A nanobody against a putative RNase H-like HicB family nuclease

The nanobody covered a surface of strands and loops on its target, a putative RNase H-like HicB family nuclease from Pseudomonadota. The site included an acidic loop, a patch of aromatic and aliphatic side chains, and the edge of a helix.

Target sequence: MRYPIAIELGDEEHCYGVVVPDLPGCFSSGDSIDDAITNAHEAVMLHLESYLDQGLAFPKPLPIDEHRKNPEFDGWVWAMVSVDLSQLDDNVERVNITVPKRVLRVIDEGAKRAGENRSSFLAKAGLDAARVALEAAIK

Starting nanobody: QVQLVESGGGLVQPRGSLRLSCAASGFPLSSYIMSWYRQAPGKEREMVSTIIGRGSITNYSDSVKGRFTISRDNAKNTVYLHMNSLKPEDTAVYYCNARNNSYNPWGQGTQVTVSS

A model of the two together, with the target as the first chain:
């Protein structure tokens, strides 16, 4: 998953400011374009961890070309921040669940075809379903 | 090294106005992400407003959007929070924050009390 970032160029007296258009309230800065991109990656990861802690779905990023149409960003530099979902993992917690044998067999086959173990497959599927339910309840 | 001093808090009636000031010393505030936070008794500290870089990047929490305005005077090295249409739920200690990748200093806070 990738989020566009917009960088306002700095100078001797001003930092390089970073906005993440698809993540309201996610800001970063840097002393150069490269520094701003590095710091923005960390800011995005921390911001998305807050969404996980609240059980919220990640905002869907719009294409960079859509954001570039906004004239407020004229003269700004654009980059992409790649999100590795495995880096957002919390501490693992062991849980016990009861699943009908027929259902578990289908789950295990699905996990195998996806190249995942049972736990990873269940966690992703459960998170996706939970996000849908939470978004419906908020609206 | 870096010091932030808030002022301008006080007691105000509902629908009143206040202007908070945060004077910065030891650094040019345009080099930092400058924010106002607030903390009501028994609640977590929450972001109120942010201003970055050249000043074209500003942000407001939904609870204050349209009522509060952040601004900056680089010559005085001071950031302001203009608070209008104040409500009792705006009662809190207001903190000034500056941050970059290395520093995250806070001011001591200034109390704002909106009488019910």
């Amino acid at each position: 998953m990738r989020y566009p970032i917009a960088i306002e160029l700095g100078d001797e007296e001003h930092c390089y400011g970073v906005v993440v258009p698809d993540l309201p309230g996610c800001f970063s800065s840097g002393d150069s374009i490269d520094d701003a991109i590095t710091n923005a990656h960390e800011a995005v990861m921390l911001h998305l961890e807050s969404y996980l802690d609240q059980g919220l779905a990640f905002p869907k990023p719009l294409p960079i070309d859509e954001h570039r149409k906004n004239p407020e960003f004229d003269g700004w530099v654009w980059a992409m921040v790649s999100v590795d979902l495995s880096q957002l993992d919390d501490n693992v917690e062991r849980v016990n669940i009861t699943v009908p044998k027929r259902v578990l067999r289908v789950i295990d086959e699905g996990a195998k075809r996806a190249g995942e173990n049972r736990s990873s497959f269940l966690a992703k599927a459960g998170l996706d379903a939970a996000r849908v339910a939470l978004e419906a309840a908020i609206k | 090294q870096v010091q932030l001093v808030e002022s301008g808090g006080g007691l105000v009636q509902p629908r009143g106005s206040l202007r908070l000031s945060c004077a910065a010393s030891g650094f040019p505030l345009s080099s930092y992400i400058m924010s106002w936070y607030r903390q009501a008794p028994g609640k977590e500290r929450e972001m109120v407003s942010t201003i970055i870089g050249r000043g074209s990047i500003t942000n407001y929490s939904d609870s204050v959007k349209g009522r509060f305005t952040i601004s900056r005077d680089n010559a005085k090295n001071t950031v302001y929070l203009h608070m209008n249409s104040l409500k009792p739920e705006d009662t809190a200690v207001y903190y000034c924050n500056a941050r970059n990748n290395s520093y995250n200093p806070w001011g001591q806070g200034t109390q704002v009390t909106v009488s019910s």

All structures, and the direction of every change in binding, were computed, and none was checked by measurement. Residues are numbered sequentially along each chain, not by an antibody scheme. Each mutant was made from and compared with the working design, the best binder up to that point.

1. S31K, I52L and N101H edited all three binding loops (CDRs). S31 had grazed target E13 and C15, I52 had touched target F27, and N101 had rested against target N39. Predicted binding was weaker, and the edits were dropped. K31 hydrogen-bonded to the target's D11 backbone, L52 added target V19 and W76, and H101 bonded to target N39 and E42. Binder I57, however, lost target G17 and F27, so L52 may have displaced its neighbour.

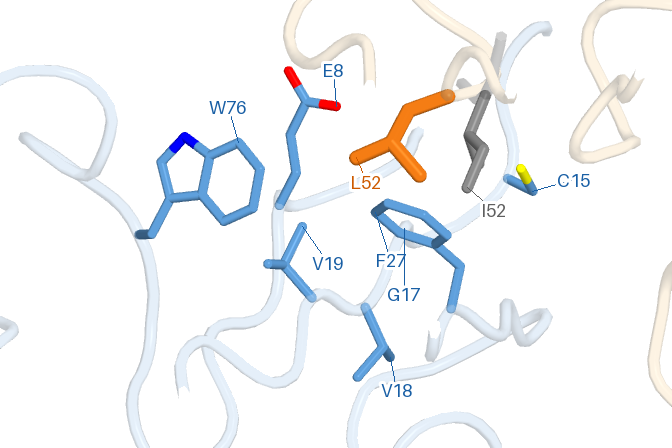
I52L beside target V19, F27 and W76, with the old side chain gray, the new one orange and target residues blue. Only one of the repeated predictions is pictured each time, with dashes for its possible hydrogen bonds; the text goes by what most predictions agree on, which may be fewer bonds.

2. Before I33V, R54K and I57F, I33 lay against target S28 and S29, R54 formed a salt bridge with target D11, and I57 touched target G17, V19, F27 and W76. This mutant was predicted to bind more weakly and was set aside. V33 traded target S29 for F27, K54 kept the salt bridge, and F57 left target G17 while reaching E72 and F73. The contacts gave no clear reason for the decline.

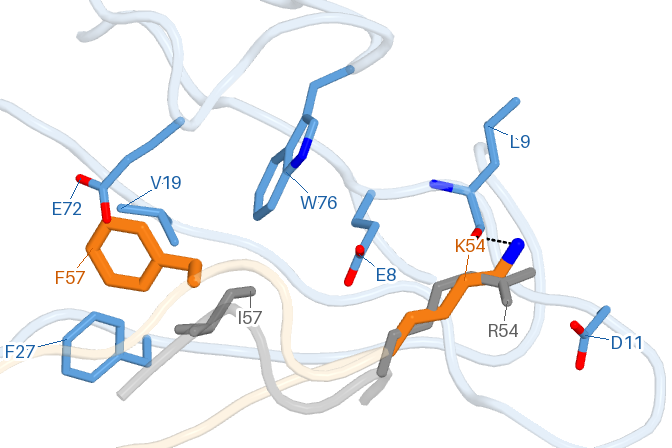
R54K and I57F with target E8, D11, F27 and W76.

3. R54Y, S56F and N59L replaced polar CDR2 residues that had met target D11, E8 and F27, respectively. Predicted binding became much weaker, so the starting design stayed. The mutant could not be placed reliably on the target. Removing both a salt bridge and a hydrogen bond beside the acidic loop was one possible cause.

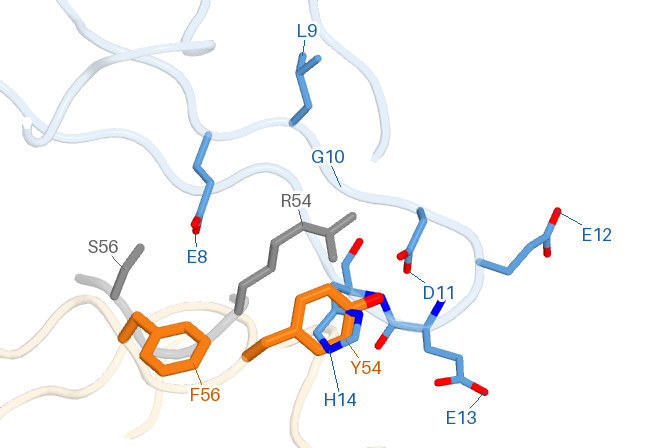
R54Y and S56F, overlaid on the working design's pose, near target E8 through H14.

4. P28K, S31K and I57Y were combined. P28 had lacked a steady partner, S31 had only brushed the target, and I57 had sat on its hydrophobic patch. Predicted binding was much stronger, and this became the working design. K28 formed a salt bridge with target E13, while K31 bonded to the target's D11 backbone and touched E13 and H14. Y57 spanned target V19, F27, E72, F73 and W76. Lysines plausibly suited the acidic loop and tyrosine the aromatic patch, but no edit was isolated, and K31 had also appeared in mutant 1.

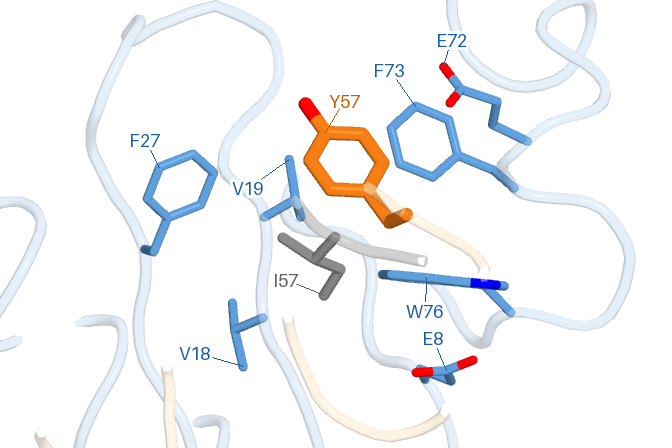
I57Y among target V19, F27, E72, F73 and W76.

5. S30N, R54I and N59D came next. S30 had bonded to the target backbone at E13 and C15, R54 had engaged target E8, L9, D11 and H14, and N59 had touched target F27. Predicted binding was essentially unchanged, and the edits were not kept. N30 retained the C15 bond and D59 the F27 contact, while I54 lost L9 and D11. The R54 salt bridge may have been dispensable, or offset by a new one between binder K31 and target D31.

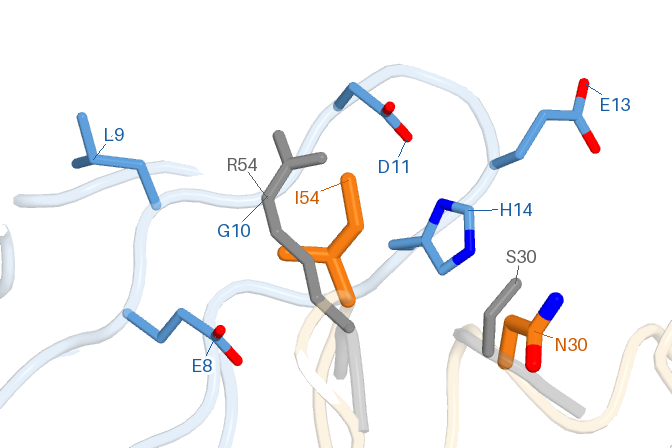
R54I and S30N near target E8, D11, E13 and H14.

6. R99P removed a CDR3 arginine that had hydrogen-bonded to the backbone of target F27. The prediction was for much weaker binding, and arginine stayed. Proline found no lasting partner, and binder R54 and N101 lost their contacts with target E8 and N39, respectively. Proline cannot donate a hydrogen bond, and its rigid ring may also have distorted the loop.

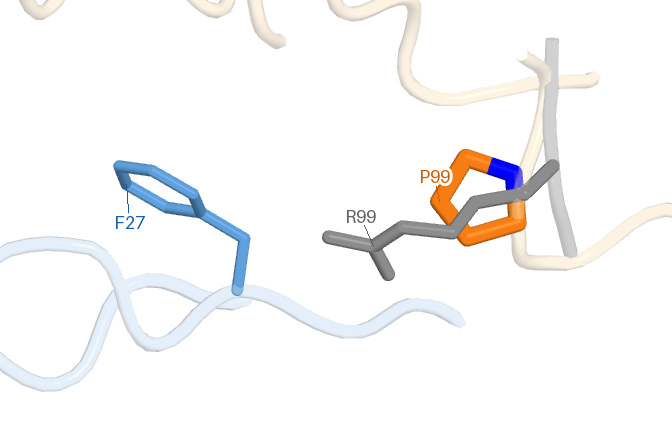
R99P next to target F27.

7. N59F altered a residue whose only partner had been target F27. Predicted binding grew stronger, and the edit was carried forward. F59 covered target P24, G25 and F27, and binder framework residue M47 also came against F27. The ring probably buried this nonpolar surface better than the small polar amide had.

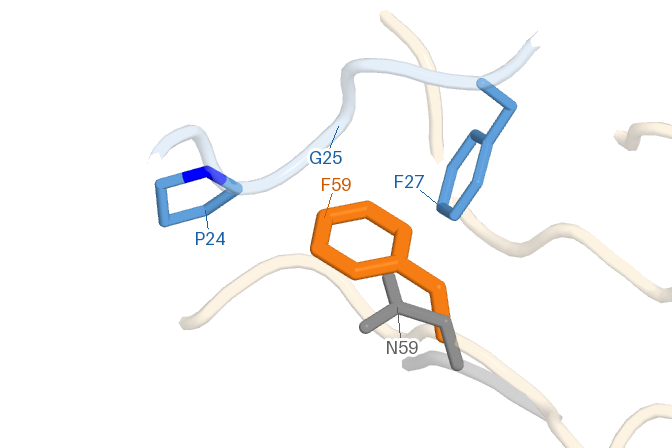
N59F with target P24, G25 and F27.

8. I52Y and R54N changed an isoleucine that now lay on target G17 and the arginine along the acidic loop. Much weaker binding was predicted, and both were discarded. Y52 spread over the hydrophobic patch and bonded to the target's V18 backbone, while N54 lost target L9 and D11. Binder K31, Y57 and F59 lost target D11, F27 and G25, respectively. Despite new CDR3 hydrogen bonds, the bulky tyrosine may have unseated its neighbours.

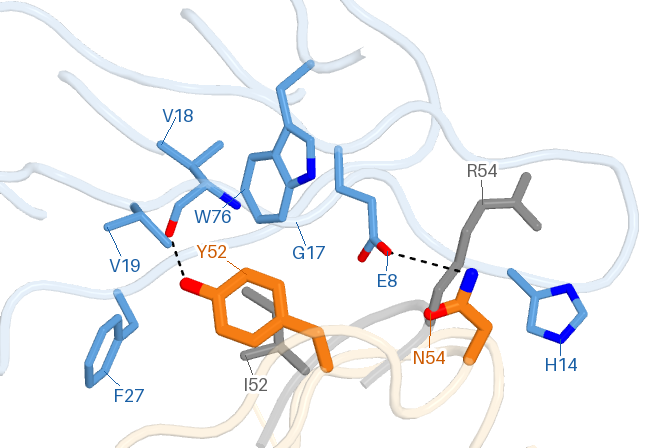
I52Y and R54N near target E8, G17, V18 and F27.

9. N101H was tried alone, where asparagine had leaned on target N39. Predicted binding held about level, so N101 remained. Histidine added a hydrogen bond to N39, which perhaps only replaced one to water. This suggested that the decline in mutant 1 had come from its other edits.

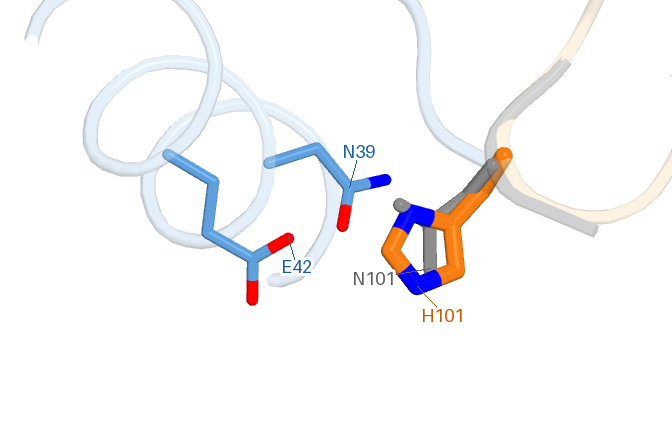
N101H beside target N39 and E42.

10. S30G and S56A removed two hydroxyls. S30 had contacted target E13, H14 and C15, and S56 had hydrogen-bonded to target E8. The pair gave stronger predicted binding and entered the working design. G30 kept only the backbone bond to C15, and A56 had no regular contact. Binder G55 gained a backbone bond to target E8, while R54 lost its salt bridge. Smaller residues may have let the loops settle with less strain.

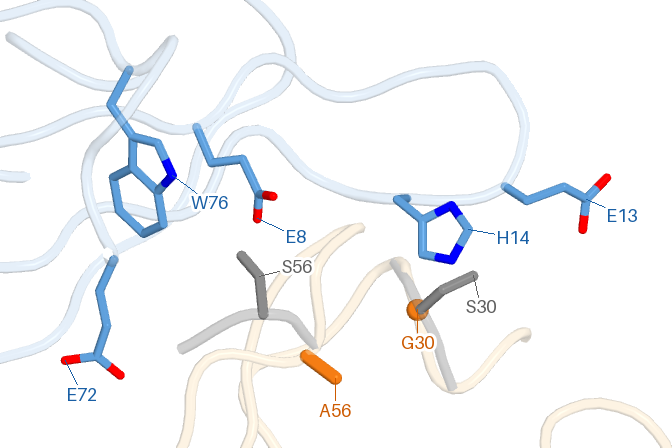
S30G and S56A with target E8, E13 and H14.

11. G30N put a side chain on the glycine that had paired, backbone to backbone, with target C15. This made predicted binding much weaker, and glycine was retained. N30 kept that bond and touched target H14, and binder R54 regained its salt bridge, but G55 lost its bond to target E8. Glycine's small size or backbone freedom probably mattered, which would also explain why asparagine seemed harmless when it replaced serine in mutant 5.

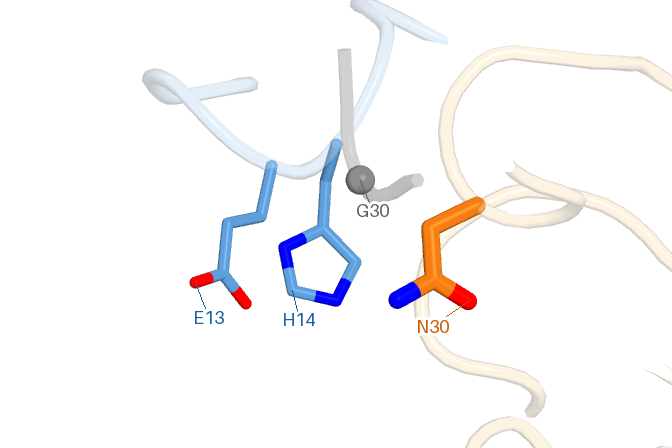
G30N near target E13 and H14.

12. G30F and R99W replaced residues that had bonded to the target backbone at C15 and F27. The mutant was rejected, with much weaker predicted binding. F30 kept the C15 bond and touched target H14, but binder K28 lost target E13, and K31 lost its bond to target D11. W99 merely skimmed target F27 and S28. Mutants 6 and 11 suggested that either edit could have been costly.

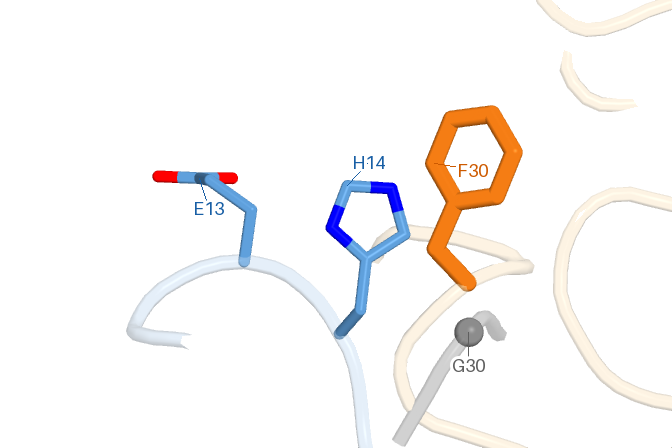
G30F beside target E13 and H14.

13. K28Y, Y57F and N101D affected the salt bridge to target E13, the ring on the hydrophobic patch and the contact with target N39. Binding was computed to be weaker, and the working design stood. Y28 touched E13 without a charge pair, F57 kept the tyrosine's partners, and D101 came close to target D35. Lost attraction and added repulsion were the likeliest causes, though the missing hydroxyl could have contributed.

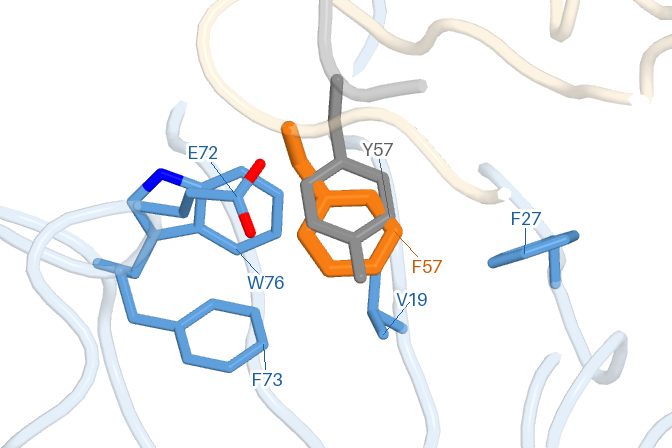
Y57F among target V19, F27, E72, F73 and W76.

14. Y32R, I33Y and R54S were made together. Y32 had no consistent partner, I33 had covered target F27, S28 and S29, and R54 had met target E8 and H14. Predicted binding weakened sharply, and none was adopted. R32 scarcely reached target C15, Y33 bonded to the target's F27 backbone but left S29, and S54 added a bond to target E8 but left H14. Binder G55 also lost target E8, hinting that the loops had shifted.

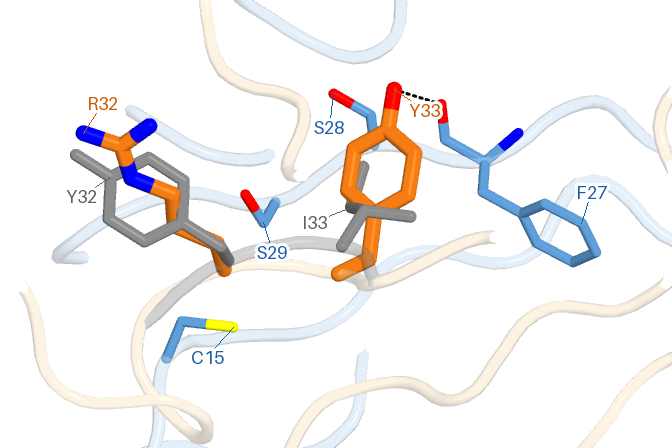
I33Y and Y32R near target C15, F27, S28 and S29, with the earlier binder overlaid on the new pose.

15. I33L, R54Y and G55S edited the isoleucine on target F27 through S29 and two residues whose backbones bonded to target E8. Predicted binding came out weaker, and the edits were left behind. Y54 preserved the arginine's contacts and S55 added a bond to E8, but L33 reached only F27. Reduced coverage of that strand may have been responsible, although losing glycine's flexibility was another candidate.

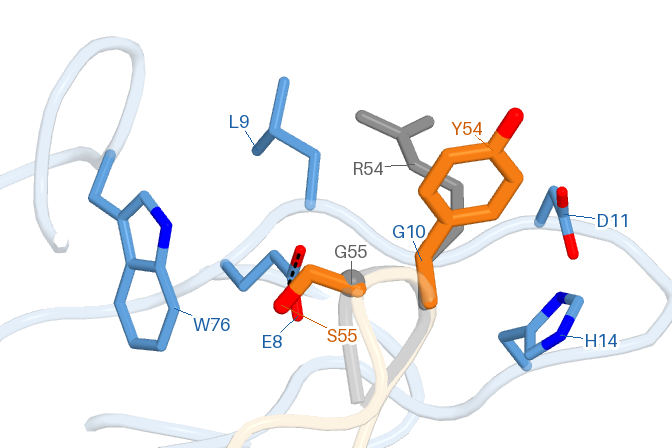
R54Y and G55S with target E8, D11 and H14.

The best design was mutant 10, which carried P28K, S30G, S31K, S56A, I57Y and N59F and was predicted to bind much more strongly than the start, with a confidently modelled interface.

Final nanobody: QVQLVESGGGLVQPRGSLRLSCAASGFKLGKYIMSWYRQAPGKEREMVSTIIGRGAYTFYSDSVKGRFTISRDNAKNTVYLHMNSLKPEDTAVYYCNARNNSYNPWGQGTQVTVSS

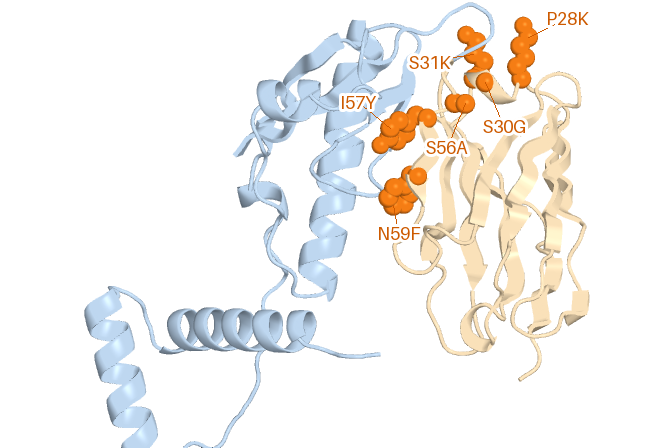
The final complex, with the target pale blue, the binder pale orange and side chains that differ from the start shown as orange spheres.

The predictions favored a binder with lysines at 28 and 31 facing the target's acidic loop, and aromatic rings at 57 and 59 around target F27. Of these, only F59 was tested alone. They also favored glycine at 30 against the target's C15 backbone, accompanied by a small residue at 56, and arginine at 99 for the target's F27 backbone. Binder I33 and I52 appeared worth keeping, though they were only edited in combinations, whereas the R54 salt bridge seemed optional. The predictions argued against side chains at 30, proline at 99 and, less certainly, bulk at 52 or an acid near target D35. Extra contacts were a poor guide when they came at the expense of neighbouring ones.